The target is a PadR family transcriptional regulator from Geminicoccus harenae.

Target sequence: MSIRPGGLSWSVLMAVHKRRGNAYGVTIREEVSAQSRREPSFGAIYTTLQRLEDDGLLTSREGDPTPERGGRAKRLYELTAPGLRALQEASAGLQSQLEGFAVAGGRAG

Starting minibinder sequence: SKRARKVAKYRRIIAGMARLFIQNGAEEEAKNAEEQGEAKLKEFENAEGDEEAAFLELELVQFLFSSLLKLAQVIQASASSQ

Computed backbone of the complex, before any changes:
Amino acid sequence: MSIRPGGLSWSVLMAVHKRRGNAYGVTIREEVSAQSRREPSFGAIYTTLQRLEDDGLLTSREGDPTPERGGRAKRLYELTAPGLRALQEASAGLQSQLEGFAVAGGRAG
Amino acid sequence: SKRARKVAKYRRIIAGMARLFIQNGAEEEAKNAEEQGEAKLKEFENAEGDEEAAFLELELVQFLFSSLLKLAQVIQASASSQ
């Protein structure tokens, strides 16, 4: 229930979805940074990932090793059904804010 | 259909944002909002299945939200130029 559009939690959930199949700390941070003007620290990313997993919005599993981390396996994240629903619920709230522009664009035209 | 109604709604949102960008002297931002907004909207409209559509709608909403934030900045800058 703490998912705010444009917030770090929202951005991480969106990034995990976009990078699905290969979503781990590095690729998640890359995607979040590409979507915003700020580069969150890895610490902020990992704290957010753990919180989202604890809330049931993400799941994780041990993935294949990568050279970037000394060959150790990466923790791969995936969006859960509750995670998708949380994003959709937050999106519905944002859509109320966007309705003003629908009125200006459609009804003014 | 439900998707068709959403597409019409989002197209109106895109048009409204572009109009406000233009009114505040931000013509390049208006063009960007229309071009990128329409491209993402077409992906949503053409999605195969409800799950893909749901994710594409989220990406569209994220883009529209980022455009809204840019618009707020442009309006604030215009007000401060007095």

Every structure and binding effect here is computed, and would need an experiment to confirm it.

## Mutant 1: Phe65 to His, Gln73 to Arg

The starting design is our first reference. Its Phe65, on helix 3, rests against target Leu94, while Gln73 has no steady partner. Are these swaps expected to raise or lower affinity?

Result: Neither is expected. His65 still meets Leu94 and Arg73 finds no partner, so neither swap is kept.

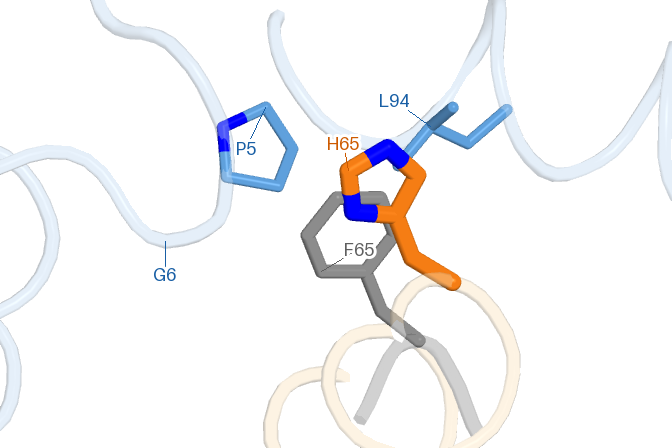
Phe65 to His near target Pro5, Gly6 and Leu94, with the old side chain gray, the new one orange and the target blue. These views use one predicted model apiece and draw its polar contacts as dashes; only those that persist from model to model count as bonds in the text.

## Mutant 2: Leu58 to Ile

Binder Leu58, on helix 3, touches target Met14 and Leu87. Does isoleucine improve predicted binding?

Result: Yes, a predicted improvement, and this becomes the reference. Ile58 keeps those neighbors and adds target Trp10, Gln88 and Ser91. Branching closer to the backbone probably suits this pocket. Elsewhere, binder Glu52 gains a salt bridge to target Arg20.

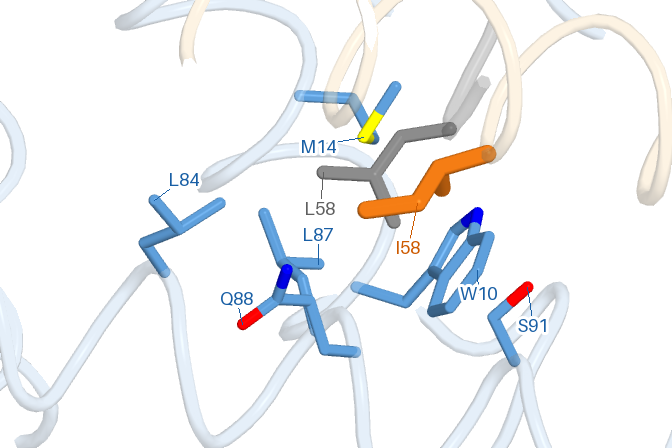
Leu58 to Ile among target Trp10, Met14, Leu87, Gln88 and Ser91.

## Mutant 3: Gln62 to Val

Binder Gln62, on helix 3, lies against target Trp10 and hydrogen-bonds to it. What does valine do to the complex's modelled strength?

Result: Nothing notable in the model, so the reference stands. Val62 touches Trp10 without the hydrogen bond, suggesting that bond is dispensable.

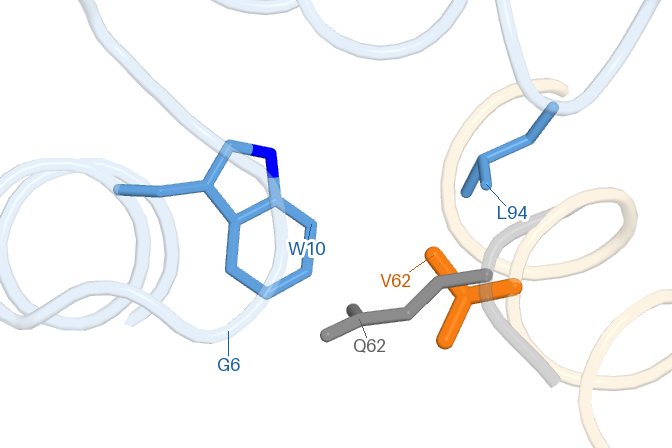
Gln62 to Val beside target Trp10.

## Mutant 4: Arg19 to Ala, Phe55 to Trp

Binder Arg19, on helix 1, only grazes target Gly105 and Gly109. Phe55, on helix 3, sits against target His17, Leu79 and Leu84. Is this mutant worth pursuing for predicted binding?

Result: No, it is predicted to bind far worse. Ala19 has no steady contact, and Trp55 keeps the same neighbors. However, the Glu52 salt bridge and Gln62 hydrogen bond to the target disappear. The larger ring may push the helix out of place, though either swap could be responsible.

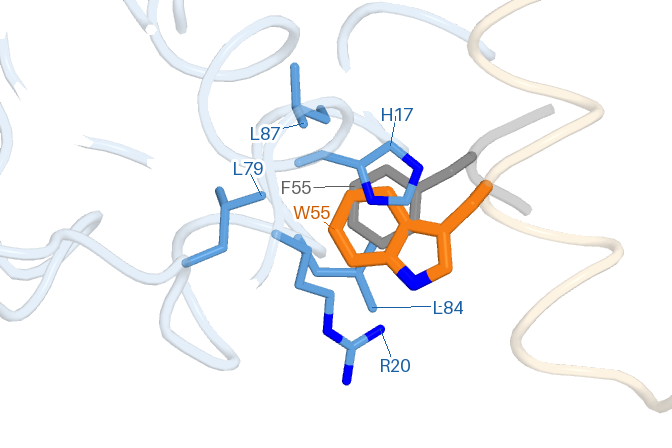
Phe55 to Trp near target His17, Leu79 and Leu84.

## Mutant 5: Ile58 to Ser

Binder Ile58 nestles among target Trp10, Met14, Leu87, Gln88 and Ser91. Is serine expected to enhance or reduce affinity?

Result: It is expected to reduce it sharply. The binder can no longer be placed reliably on the target. A small polar side chain probably leaves this largely greasy pocket unfilled.

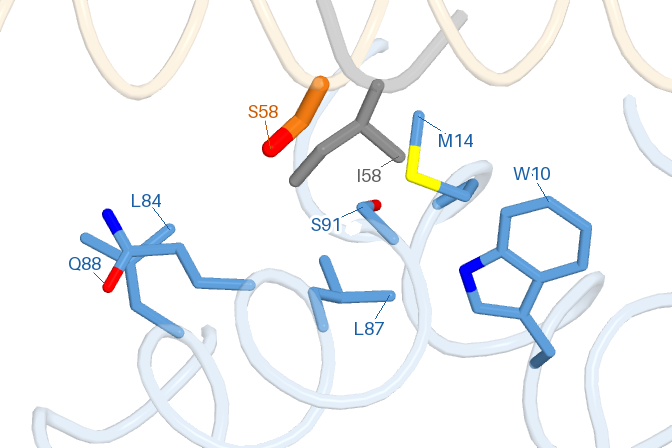
Ile58 to Ser, shown with target Trp10, Met14 and Leu87.

## Mutant 6: Glu51 to Ile, Phe65 to His

On helix 3, binder Glu51 brushes target Leu84, and Phe65 now touches target Leu94 and Gln97. Does this pair improve modelled binding?

Result: Yes, the model shows an improvement, and both swaps enter the reference. Ile51 has no steady contact, while His65 keeps its neighbors and hydrogen-bonds to Gln97. Binder Glu52 and Glu57 gain hydrogen bonds to target His17 and Gln95, respectively. A polar ring plausibly suits position 65, but the same swap brought no gain in mutant 1, so it cannot take sole credit.

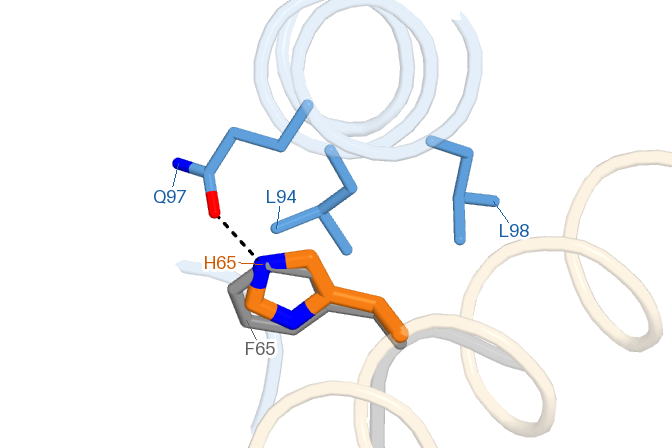
Phe65 to His beside target Leu94, Gln97 and Leu98.

## Mutant 7: Lys9 to Tyr

Binder Lys9, on helix 1, forms a salt bridge with target Glu99. What does tyrosine do to the predicted strength of the complex?

Result: Little is predicted to change, and Lys9 stays. Tyr9 only skims target Gln95, Leu98, Glu99 and Ala102. The salt bridge seems expendable, although a new contact between binder Ala54 and target Leu84 may offset its loss.

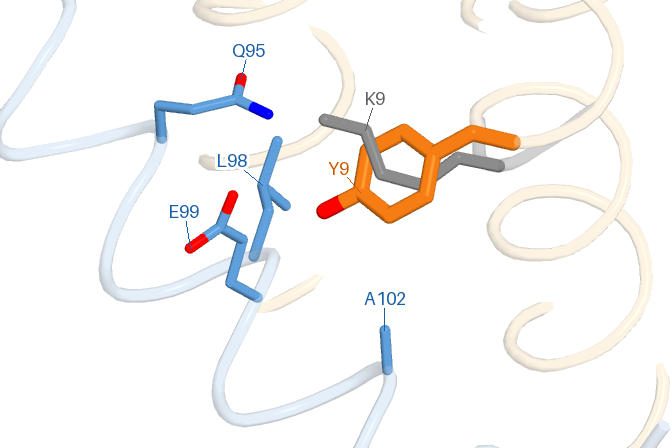
Lys9 to Tyr near target Gln95, Leu98, Glu99 and Ala102.

## Mutant 8: Ile58 to Val

Binder Ile58 spans the pocket from target Trp10 and Met14 to Ser91. Is valine worth pursuing here?

Result: Not for predicted binding, which is about unchanged, so Ile58 stays. Val58 loses only Ser91. Like isoleucine, it is hydrophobic and branches near the backbone, which may matter more than length.

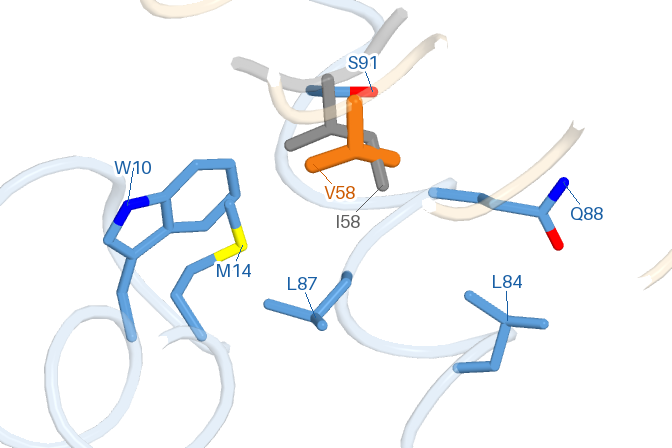
Ile58 to Val among target Trp10, Met14, Leu87, Gln88 and Ser91.

## Mutant 9: Lys9 to Arg, Tyr10 to Ile

On helix 1, binder Lys9 pairs with target Glu99, and Tyr10 lightly touches target Gln95. Should we expect higher or lower affinity from these swaps?

Result: Lower affinity is expected. Arg9 preserves the salt bridge, but Ile10 has no steady partner. The hydrogen bonds from binder Glu52 and Glu57 vanish, as does binder Val61's contact with target Leu98. Those losses may explain the decline, but cannot be pinned on one swap.

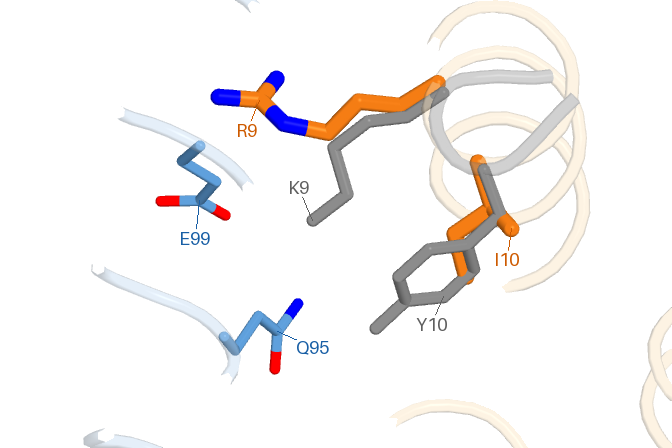
Lys9 to Arg and Tyr10 to Ile near target Gln95 and Glu99.

## Mutant 10: Tyr10 to Gln, Leu20 to Ser

Binder Tyr10 grazes target Gln95, while Leu20, further along helix 1, leans on target Phe101. Is this mutant an improvement in computed binding?

Result: Yes, a computed improvement, and it becomes the reference. Gln10 hydrogen-bonds to Gln95, which binder Glu57 releases. Ser20 loses Phe101, and binder Ile13 loses target Phe101 and Ala102. A well-matched pair of amides may outweigh the lost packing, though neither swap is tested alone.

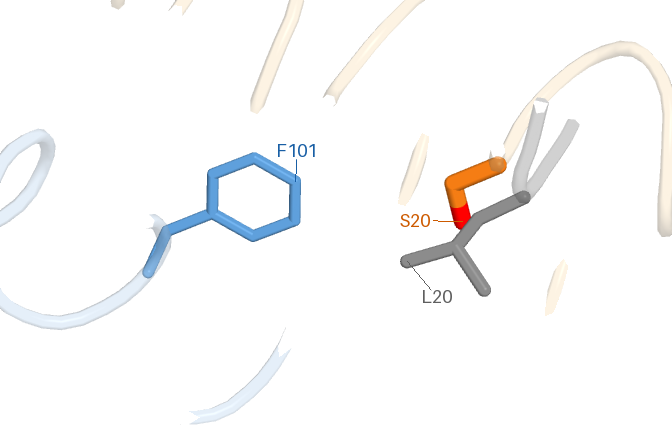
Leu20 to Ser beside target Phe101.

## Mutant 11: Phe55 to Asp

Binder Phe55 now contacts target Met14, His17, Leu79, Leu84 and Leu87. How does aspartate affect the complex's modelled strength?

Result: The modelled complex weakens greatly, and no dependable binding arrangement emerges. Aspartate probably fails to cover this hydrophobic patch, and burying its charge would be costly.

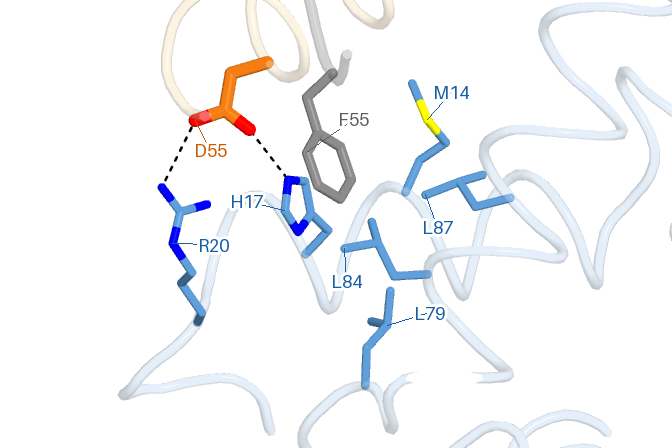
Phe55 to Asp, shown with target Met14, His17, Leu79, Leu84 and Leu87.

## Mutant 12: His65 to Ile

Binder His65 rests on target Leu94 and Gln97, hydrogen-bonding to the latter. Is isoleucine worth pursuing for predicted binding?

Result: No, predicted binding is much worse. Ile65 retains only Leu94, and the binder shifts. Despite some new contacts, binder Met17, Phe55 and Ile58 lose target Phe101, Leu87 and Trp10, respectively. Since phenylalanine is tolerated here, losing the flat ring may matter as well as losing the hydrogen bond.

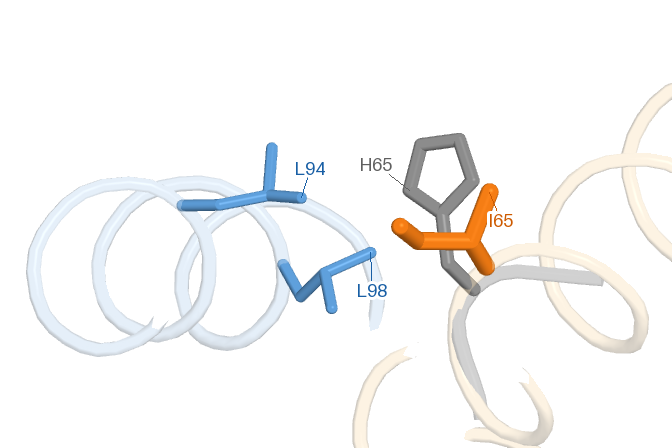
His65 to Ile near target Leu94 and Leu98, with the old binder laid onto the new pose.

## Mutant 13: Gln10 to Ala, Gln62 to Ile

Binder Gln10 hydrogen-bonds to target Gln95, and binder Gln62 to target Trp10. Are these swaps expected to enhance or reduce affinity?

Result: A large reduction is expected. Both bonds go: Ala10 has no steady contact, and Ile62 touches target Pro5 and Trp10. Valine's earlier tolerance at 62 casts suspicion on Ala10, but isoleucine's extra bulk could also contribute.

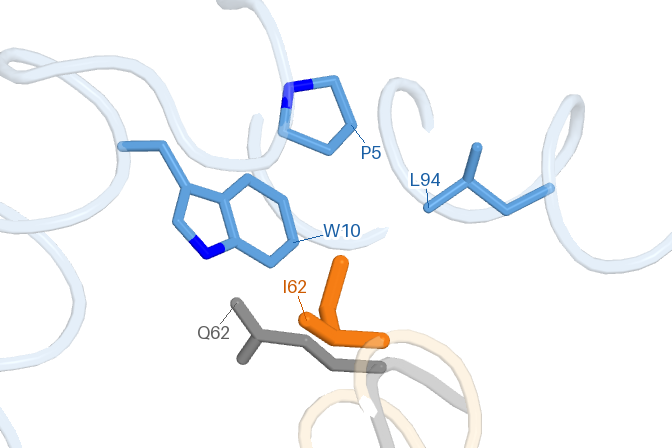
Gln62 to Ile beside target Pro5 and Trp10.

## Mutant 14: Val61 to Ala

Binder Val61, on helix 3, sits against target Leu94 and Gln95. Does alanine improve predicted binding?

Result: No, a large regression is predicted. Ala61 hardly reaches Leu94, Gln95 or Leu98 on the target, probably leaving a gap in the middle of the interface.

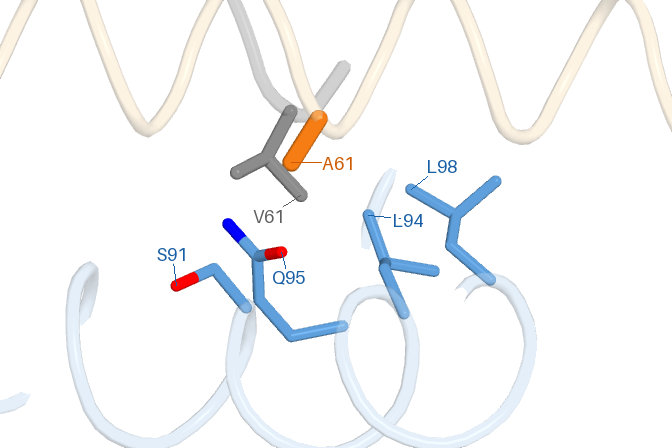
Val61 to Ala facing target Leu94, Gln95 and Leu98.

## Mutant 15: Gln62 to Arg

Binder Gln62 both packs against target Trp10 and hydrogen-bonds to it. What does arginine do to the complex's computed strength?

Result: The computed strength barely moves, and Gln62 stays. Like valine, Arg62 keeps the packing without the bond, so contact with the ring appears sufficient.

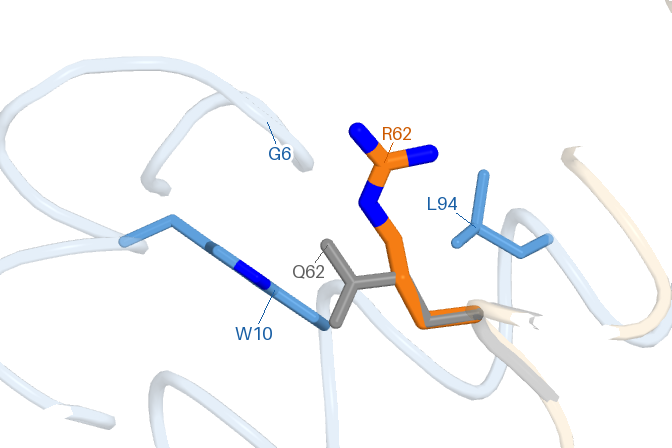
Gln62 to Arg beside target Trp10.

## Mutant 16: Leu68 to Glu

Binder Leu68, on helix 3, lies against target Leu98 and Phe101. Is glutamate worth pursuing for modelled binding?

Result: No, it is predicted to bind worse. Glu68 reaches the same residues, but its charge likely suits these oily neighbors poorly. Nearby, binder His65 loses its hold on target Gln97.

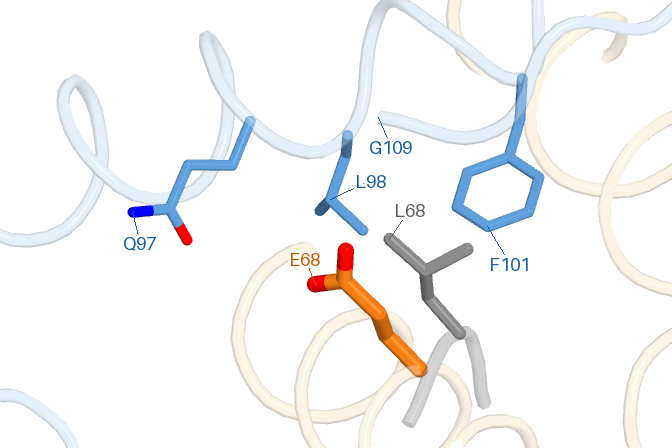
Leu68 to Glu near target Gln97, Leu98 and Phe101.

## What this target wants

The best design is mutant 10, predicted to bind far better than the start, with a confidently modelled interface. It carries Tyr10 to Gln, Leu20 to Ser, Glu51 to Ile, Leu58 to Ile and Phe65 to His.

Final sequence: SKRARKVAKQRRIIAGMARSFIQNGAEEEAKNAEEQGEAKLKEFENAEGDIEAAFLEIELVQFLHSSLLKLAQVIQASASSQ

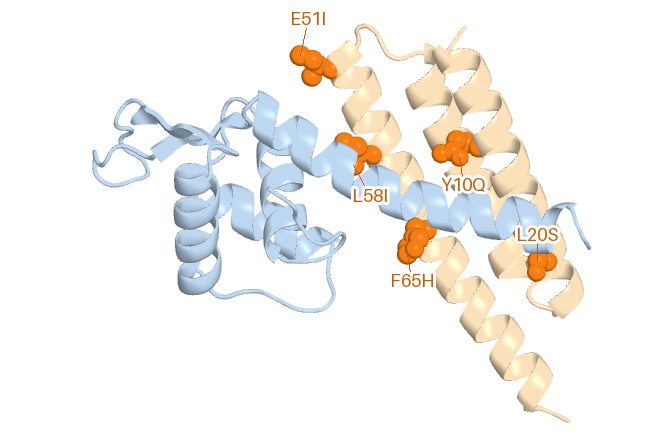
The final complex, with the target pale blue, the binder pale orange and the changed side chains as orange spheres.

The predictions favor a hydrophobic stripe along binder helix 3. That means phenylalanine at 55 against target Met14, Leu79, Leu84 and Leu87; isoleucine or valine at 58 by target Trp10 and Leu87; valine at 61 against target Leu94; and leucine at 68 on target Leu98 and Phe101. Binder Ile13, Met17, Leu64 and Leu71 also cover that last patch, but are not varied here.

Around this stripe, the favored design has histidine at 65 for target Gln97 and glutamine at 10 for target Gln95, though each arrives with another swap. Positions 9 and 62 look more forgiving. The predictions argue against negative charge at 55 or 68, serine at 58, alanine at 61, isoleucine at 65 and, less certainly, tryptophan at 55.